Substitutions in a minibinder against a Chloroflexota monooxygenase

The target is a monooxygenase from Chloroflexota, or possibly one domain of it.

Target sequence: MIAALVLFGNGDGMPQSDAVSRFETTAPNYRGRAGLHAKAYIYAEDGADLGGFYLWESREAAEAVYTDEWKAKAATLYGTPPDIRYFDVPVFIDNLSPTKEAR

Starting binder sequence: SSAMQKLLLKAVKLYFKARKKAKKKGDKEAIKVLRDYVMKMFDAYDDGDEKKLEKYYKEFLKYIKENV

This is the structural model for those sequences.
């Protein structure tokens, strides 16, 4: 499992409501996507950055999505190129997924 | 295709050039229209629709010439 932090600098001061409208245009691409465990769309508390936090099954699954075309589309949508940083996930705790014992 | 991919990347370069000019004028509506055209080109690319991609590219160029 690998995490990806994808950030776009918000130098133009796009308000969170405008960012959410743009996020919603992309959300269908990630619903039920193979190899993607979860995605959180994120907006910095100080408004300096926006983007997404992704949990991927593998680096290969992430790189199959983060193509040159994807990066160019994202840059168009948010007005600046994405910065992508990867994190290994050696320990994962999931309190959102239901278990039979966690009723 | 490779030809459609090259056209998309060319459109993105033109978008950032035109966006810079519109931003200097404070023309937020022009920036939105430019972005919407390029996003339609990406949708056409994802559908494999080369004719629609070329149509939006031509309309995008016309918009830049007339409004930016």
């Amino acid at each position: 499992m690998i995490a990806a932090l994808v950030l776009f600098g918000n130098g133009d001061g796009m308000p969170q409501s405008d960012a959410v409208s743009r996020f919603e245009t992309t959300a269908p691409n990630y619903r039920g996507r193979a190899g993607l465990h979860a995605k959180a769309y994120i907006y910095a508390e100080d408004g300096a950055d926006l983007g997404g936090f992704y949990l991927w099954e593998s680096r290969e699954a992430a790189e199959a999505v983060y193509t040159d075309e994807w990066k160019a589309k994202a840059a168009t949508l948010y007005g600046t190129p994405p910065d992508i940083r990867y994190f290994d996930v050696p320990v994962f705790i999931d309190n959102l997924s239901p278990t039979k014992e966690a009723r | 295709s490779s030809a459609m991919q090259k056209l998309l990347l060319k459109a993105v370069k033109l978008y950032f050039k035109a966006r810079k000019k519109a931003k200097k004028k404070g023309d937020k509506e022009a920036i939105k229209v430019l972005r919407d055209y390029v996003m339609k080109m990406f949708d056409a690319y994802d559908d494999g629709d080369e004719k629609k991609l070329e149509k939006y590219y031509k309309e995008f160029l016309k918009y830049i010439k007339e409004n930016v």

All structures and binding effects here are model predictions, so experiments could show something different.

K23A is predicted to bind more weakly than the starting design. Lys23, on the binder's first helix, forms a salt bridge with Asp12 in a target loop. Alanine has neither the reach nor the charge to do this, which likely explains the loss. The starting design remains the current lead.

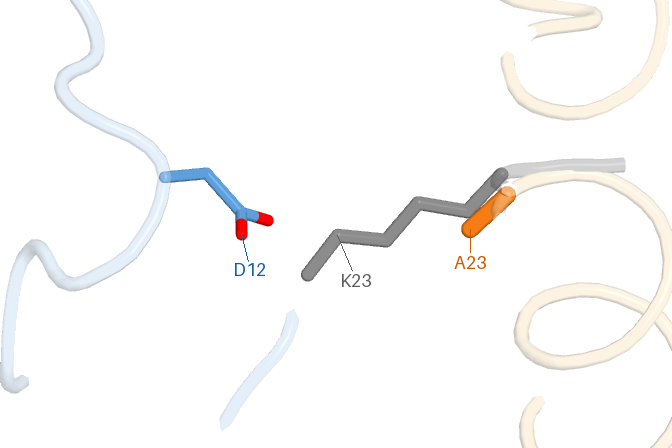
K23A near target Asp12, with the old side chain in gray, the new one in orange and the target in blue. The close-ups each come from a single predicted structure, whose polar contacts are dashed; the text goes by what most predictions agree on, which may be fewer bonds.

With L9M, predicted binding is improved. Leu9, also on the first helix, only grazes target Ala72, whereas methionine rests against both Ala72 and Glu69. Its longer, unbranched side chain probably reaches the target helix more easily. This variant becomes the current lead.

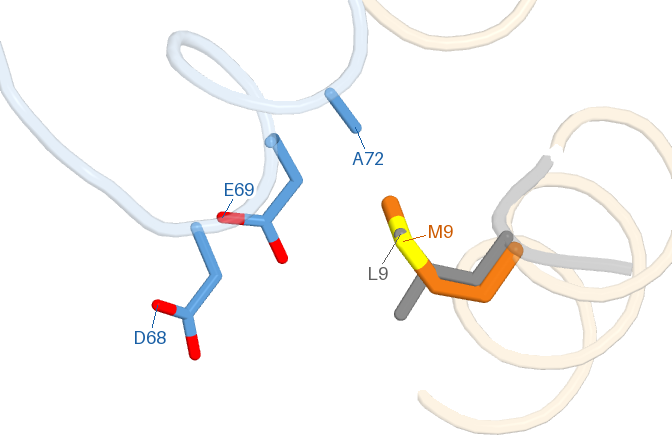
L9M beside target Asp68, Glu69 and Ala72.

Y15R+Y45M is predicted to be very harmful. In the current lead, Tyr15 lies against target Thr76 and hydrogen bonds to its backbone, while Tyr45, on the second helix, covers target Glu69. The variant cannot be placed reliably on the target. Trading broad rings for flexible chains may cost too much packing, but either substitution could be responsible.

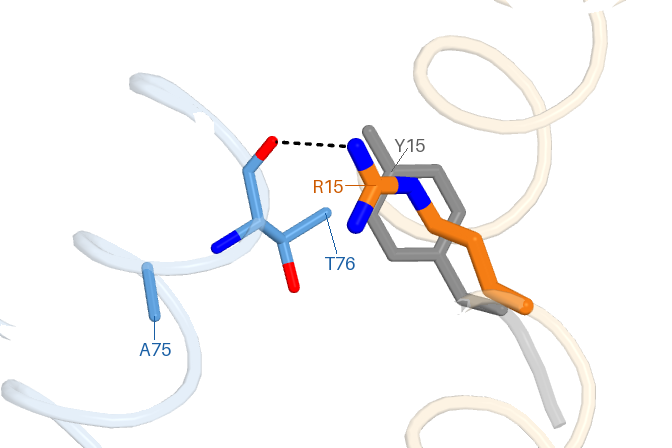
Y15R beside target Ala75 and Thr76.

K52A leaves predicted binding essentially unchanged. Position 52 is on the binder's third helix, and neither lysine nor alanine there makes a lasting contact with the target. The substitution is not kept.

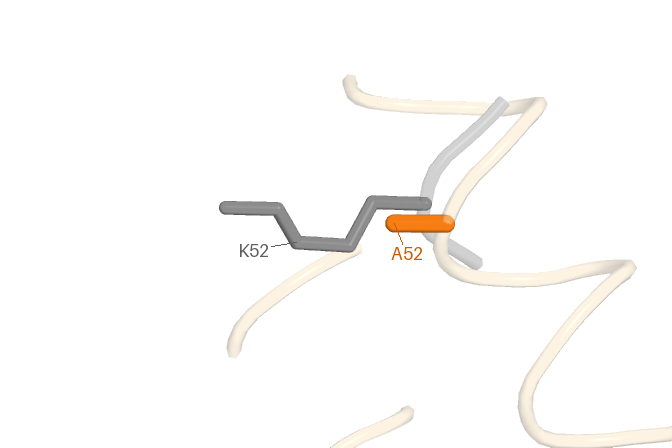
K52A, with no target residue near enough to be drawn.

Q5R+L8I outperforms the current lead in silico and replaces it. Gln5 on the first helix hydrogen bonds to target Glu69 and lies against it. Arginine keeps that packing and forms salt bridges with both Asp68 and Glu69, although binder Met9 loses its contact with Glu69. Position 8 stays clear of the target with either residue. A positive charge beside this acidic pair is the likelier source of the gain, but the substitutions are not tested separately.

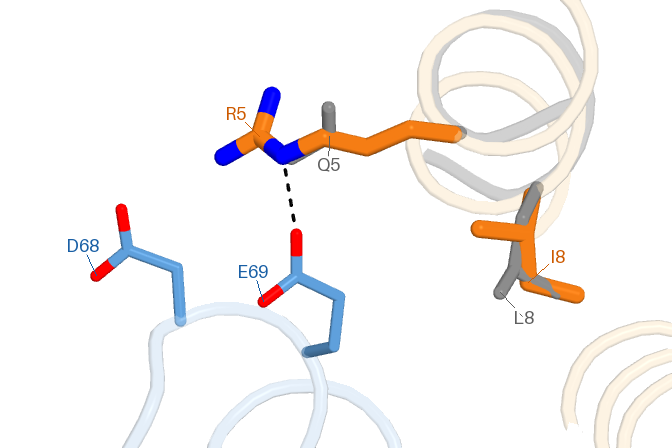
Q5R+L8I with target Asp68 and Glu69.

R5A+R19H+F42L is predicted to destabilize the complex severely. It removes the arginine paired with target Asp68 and Glu69, replaces the one paired with target Asp12 by a shorter, mostly neutral histidine, and shrinks the second-helix ring that covers target Ala72 and Lys73. No dependable binding arrangement emerges, so the damage cannot be divided among them.

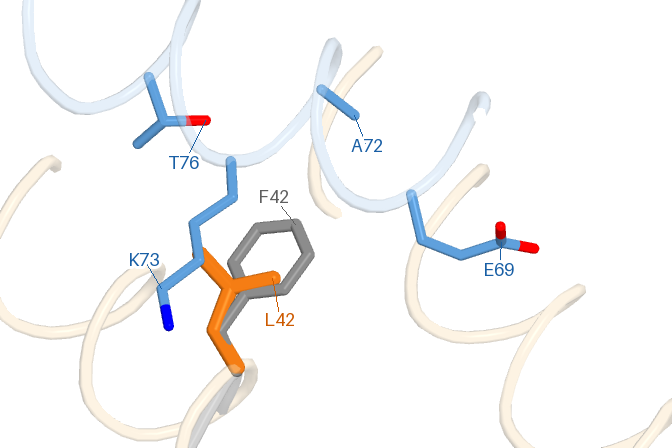
F42L, with the variant laid onto the earlier pose, beside target Glu69, Ala72, Lys73 and Thr76.

Predicted binding is sharply reduced by Y15H+F16L. Histidine still touches target Thr76 but lacks the tyrosine's hydrogen bond to the backbone. Next door on the first helix, Phe16 lies over target Ala75 and Gly79, and leucine in this variant makes no lasting contact. Such small target residues leave a surface that a large ring can cover, so lost packing is a plausible cause, though either position may contribute.

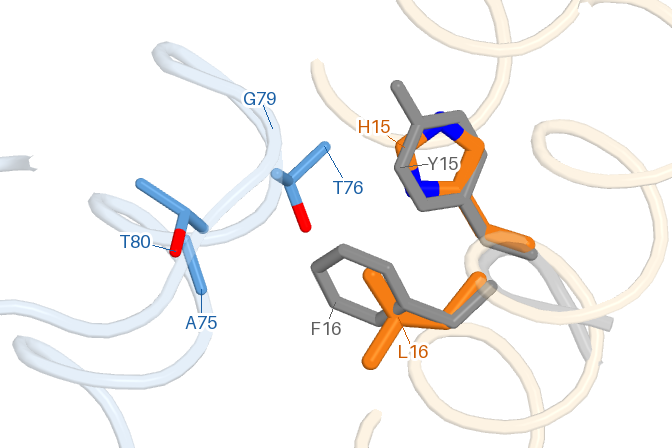
Y15H+F16L beside target Ala75, Thr76, Gly79 and Thr80.

Y15F+K40A+D46E is predicted to bind more tightly, and all three substitutions go into the current lead. Phe15 stays against target Thr76 without the hydrogen bond, so that bond appears dispensable. On the second helix, Glu46 keeps the salt bridge that aspartate makes with target Lys73, and position 40 is out of contact before and after. Binder Arg19 also gains contact with target Gly79. The longer acid or the less polar ring might fit better, but the contacts do not single out a cause.

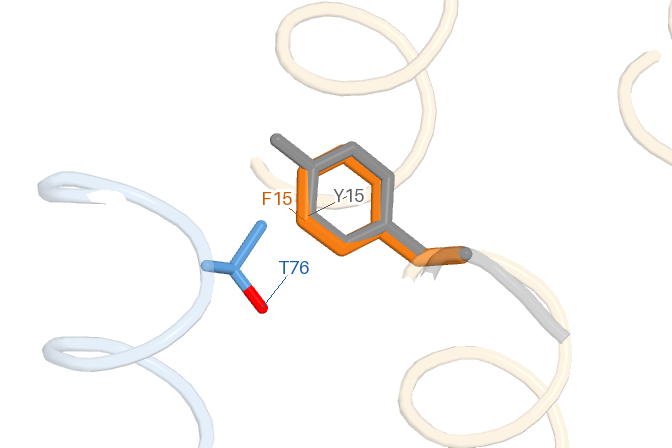
Y15F beside target Thr76.

F16Y+E46K underperforms by a wide margin in silico. It adds a hydroxyl to the ring over target Ala75 and Gly79, and puts a positive charge where glutamate pairs with target Lys73. The variant has no trustworthy placement on the target. Charge repulsion is a reasonable suspect, though the hydroxyl may also be hard to accommodate.

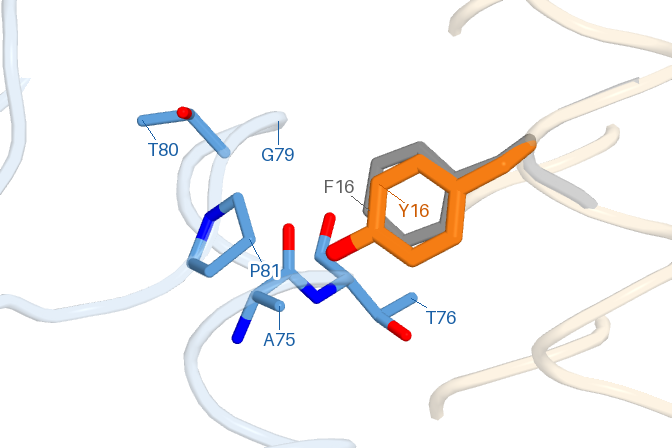
F16Y, with the variant laid onto the earlier pose, beside target Ala75, Thr76, Gly79 and Pro81.

M9K is predicted to be harmful. Methionine rests on target Ala72, while lysine finds no stable partner. Nearby, binder Val12 loses Ala72 as well, and Arg5 loses its salt bridge to target Asp68 and its packing against Glu69. A new salt bridge between binder Asp43 and target Lys73 does not make up for this. Despite the acidic residues close by, position 9 seems to need a nonpolar side chain with enough reach.

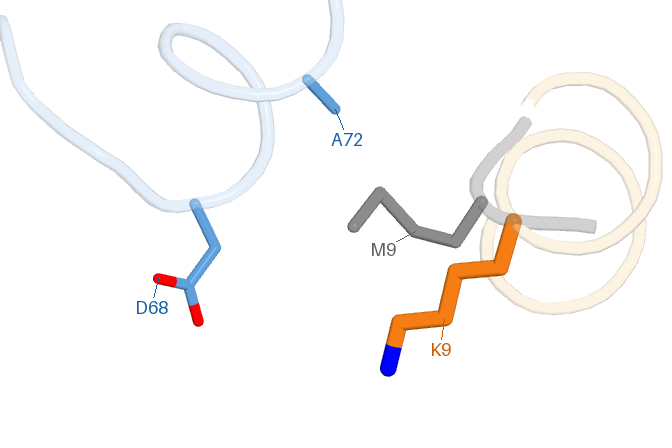
M9K beside target Asp68 and Ala72.

K23R is predicted to be harmless but brings no clear gain, so lysine stays. Arginine makes the same salt bridge with target Asp12. Taken with the alanine result, this suggests that a long, positive side chain is what matters, and either one will serve.

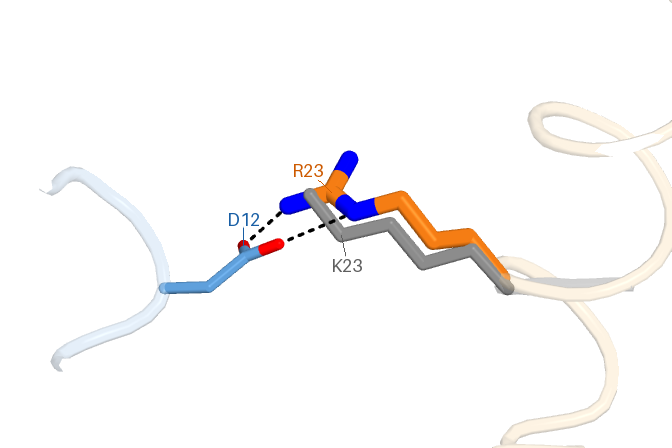
K23R near target Asp12.

With M39E, predicted binding is reduced. Met39 on the second helix sits against target Lys73, Thr76 and Leu77. Glutamate holds none of these contacts and does not pair with the lysine. Binder Val12 and Phe16 pick up Thr76, but Arg35 loses it and Arg19 loses target Gly79. A carboxylate is probably a poor match for a patch that presents largely nonpolar surface.

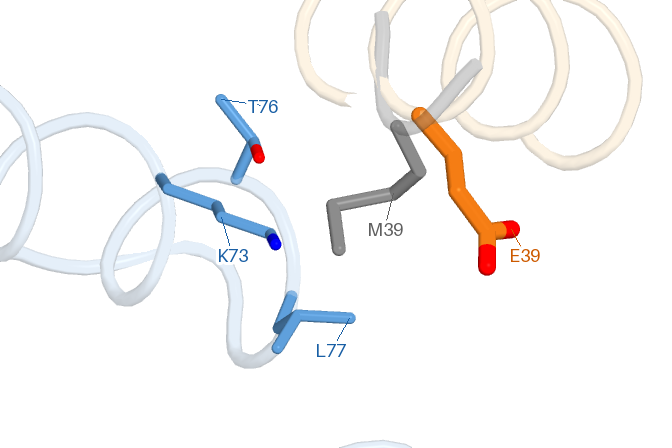
M39E beside target Lys73, Thr76 and Leu77.

F16G+R35E+E46L is predicted to bind far more weakly. The binder adopts a different pose, in which Gly16, lacking the ring that covers target Ala75 and Gly79, merely brushes target Ser21. Arg35 on the second helix normally lies against target Thr76 and Leu77, close to the like charge of target Arg22. Glu35 instead touches target Pro28 and pairs with target Arg31. Leu46 trades the salt bridge for packing against target Ala72 and Lys73. With the whole pose changed, this says little about whether relieving the repulsion at position 35 alone would help.

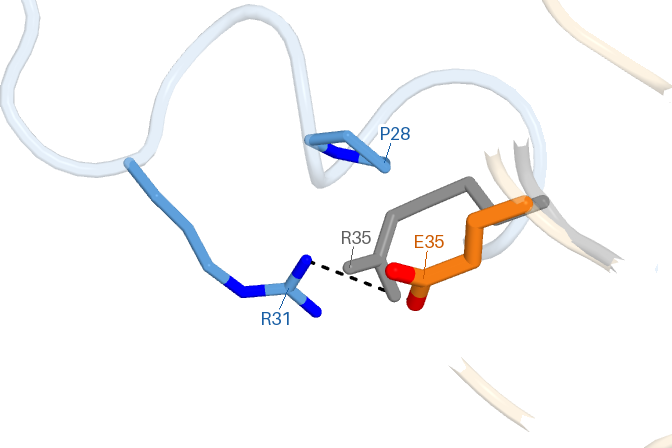
R35E, with the old binder laid onto the new pose, beside target Pro28 and Arg31.

I8L+F15Y+E46D, which restores three starting residues, underperforms in silico. Tyr15 regains its hydrogen bond to the backbone of target Thr76, Asp46 still pairs with target Lys73, and Leu8 remains out of contact. Binder Met9 even recovers target Glu69, so the contacts do not explain the drop. The result supports Ile8, Phe15 and Glu46 as a set, and shows that an extra hydrogen bond does not guarantee a better prediction.

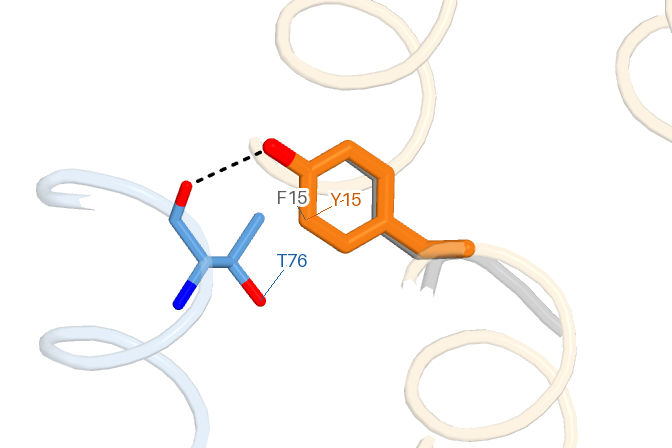
F15Y beside target Thr76.

F42Y+Y45A is predicted to destabilize the complex greatly. Tyr42 gains a hydrogen bond to the backbone of target Lys73 and still lies against that residue, but loses the contact phenylalanine makes with Ala72. Ala45 cannot reach target Glu69 as the tyrosine does, and binder Arg5 loses its salt bridge to Asp68. The pair probably loosens this end of the interface, though neither substitution is isolated.

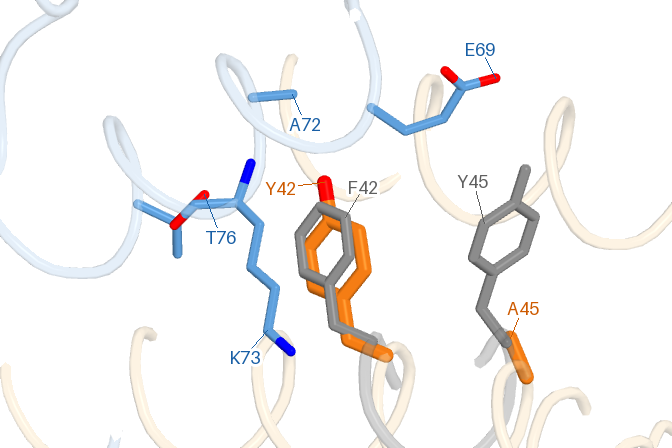
F42Y+Y45A beside target Glu69, Ala72, Lys73 and Thr76.

For R5S+F16L+V38A, predicted binding is much reduced. Serine gives up all of the arginine's contacts with target Asp68 and Glu69. Here Leu16 does reach target Ala75 and Gly79, plus Pro81, so leucine can occupy that site in some settings. Ala38 on the second helix still touches target Thr76, as valine does. Elsewhere, binder Val12 and Phe42 gain Thr76 and Lys23 settles against target Asp12, while Arg35 loses Thr76 and Leu77 and Met39 loses Lys73. Both the missing salt bridges and the rearranged packing may contribute.

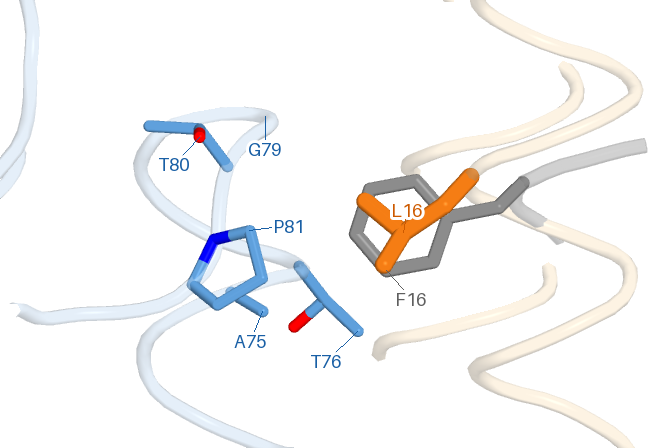
F16L beside target Ala75, Thr76, Gly79 and Pro81.

V12T+F42D+D43Y is predicted to be severely harmful. Binder Val12 and Phe42 both rest on target Ala72, and they become polar and charged, respectively. Asp43, which only skims target Lys73, becomes a bulky ring. The variant settles into no credible pose. Losing the nonpolar cover over Ala72 is a likely reason, but the individual effects are unknown.

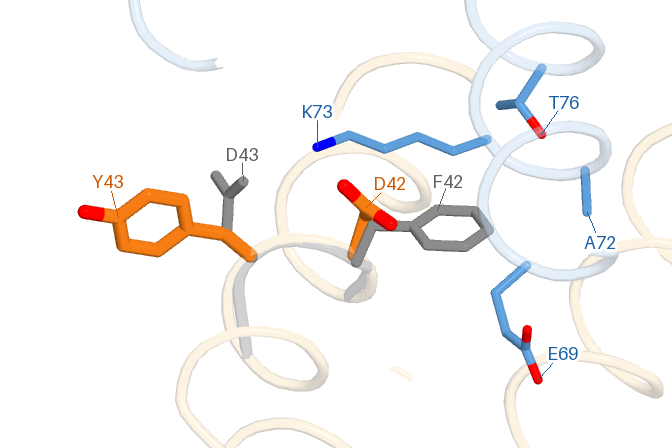
F42D+D43Y, with the variant laid onto the earlier pose, beside target Glu69, Ala72, Lys73 and Thr76.

The best design overall carries Q5R+L8I+L9M+Y15F+K40A+D46E. It far outperforms the starting design in silico, and its interface is predicted with confidence.

Final binder sequence: SSAMRKLIMKAVKLFFKARKKAKKKGDKEAIKVLRDYVMAMFDAYEDGDEKKLEKYYKEFLKYIKENV

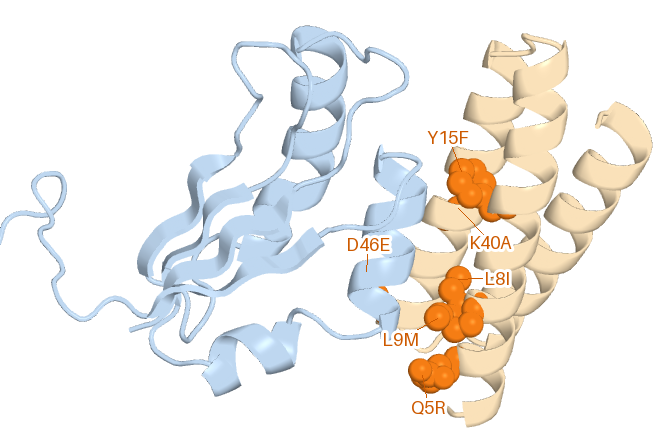
The final complex, with the target in pale blue, the binder in pale orange and the side chains that differ from the start as orange spheres.

Against this target, the predictions favor a mostly nonpolar face, built from the binder's first two helices, that covers the target from Ala72 to Gly79. Binder Met9, Val12 and Phe42 sit on Ala72, while Phe15 and Val38 meet Thr76. Phe16 covers Ala75 and Gly79, and Met39 spans Lys73, Thr76 and Leu77. Binder Tyr45 against Glu69 and Arg35 against Thr76 and Leu77 extend that packing. Single substitutions support methionine at 9 and 39, whereas the evidence for the rings comes from combined changes.

Around this face, the predictions favor complementary charges: arginine at binder position 5 for target Asp68 and Glu69, Arg19 and either lysine or arginine at 23 for target Asp12, and an acid at 46 for target Lys73, with glutamate in the best design. They disfavor lysine at 9, glutamate at 39 and alanine at 23, along with combinations that strip away the aromatic rings or remove or reverse the paired charges. Adding a hydroxyl to a ring to gain a hydrogen bond brings no predicted benefit in any variant that includes it.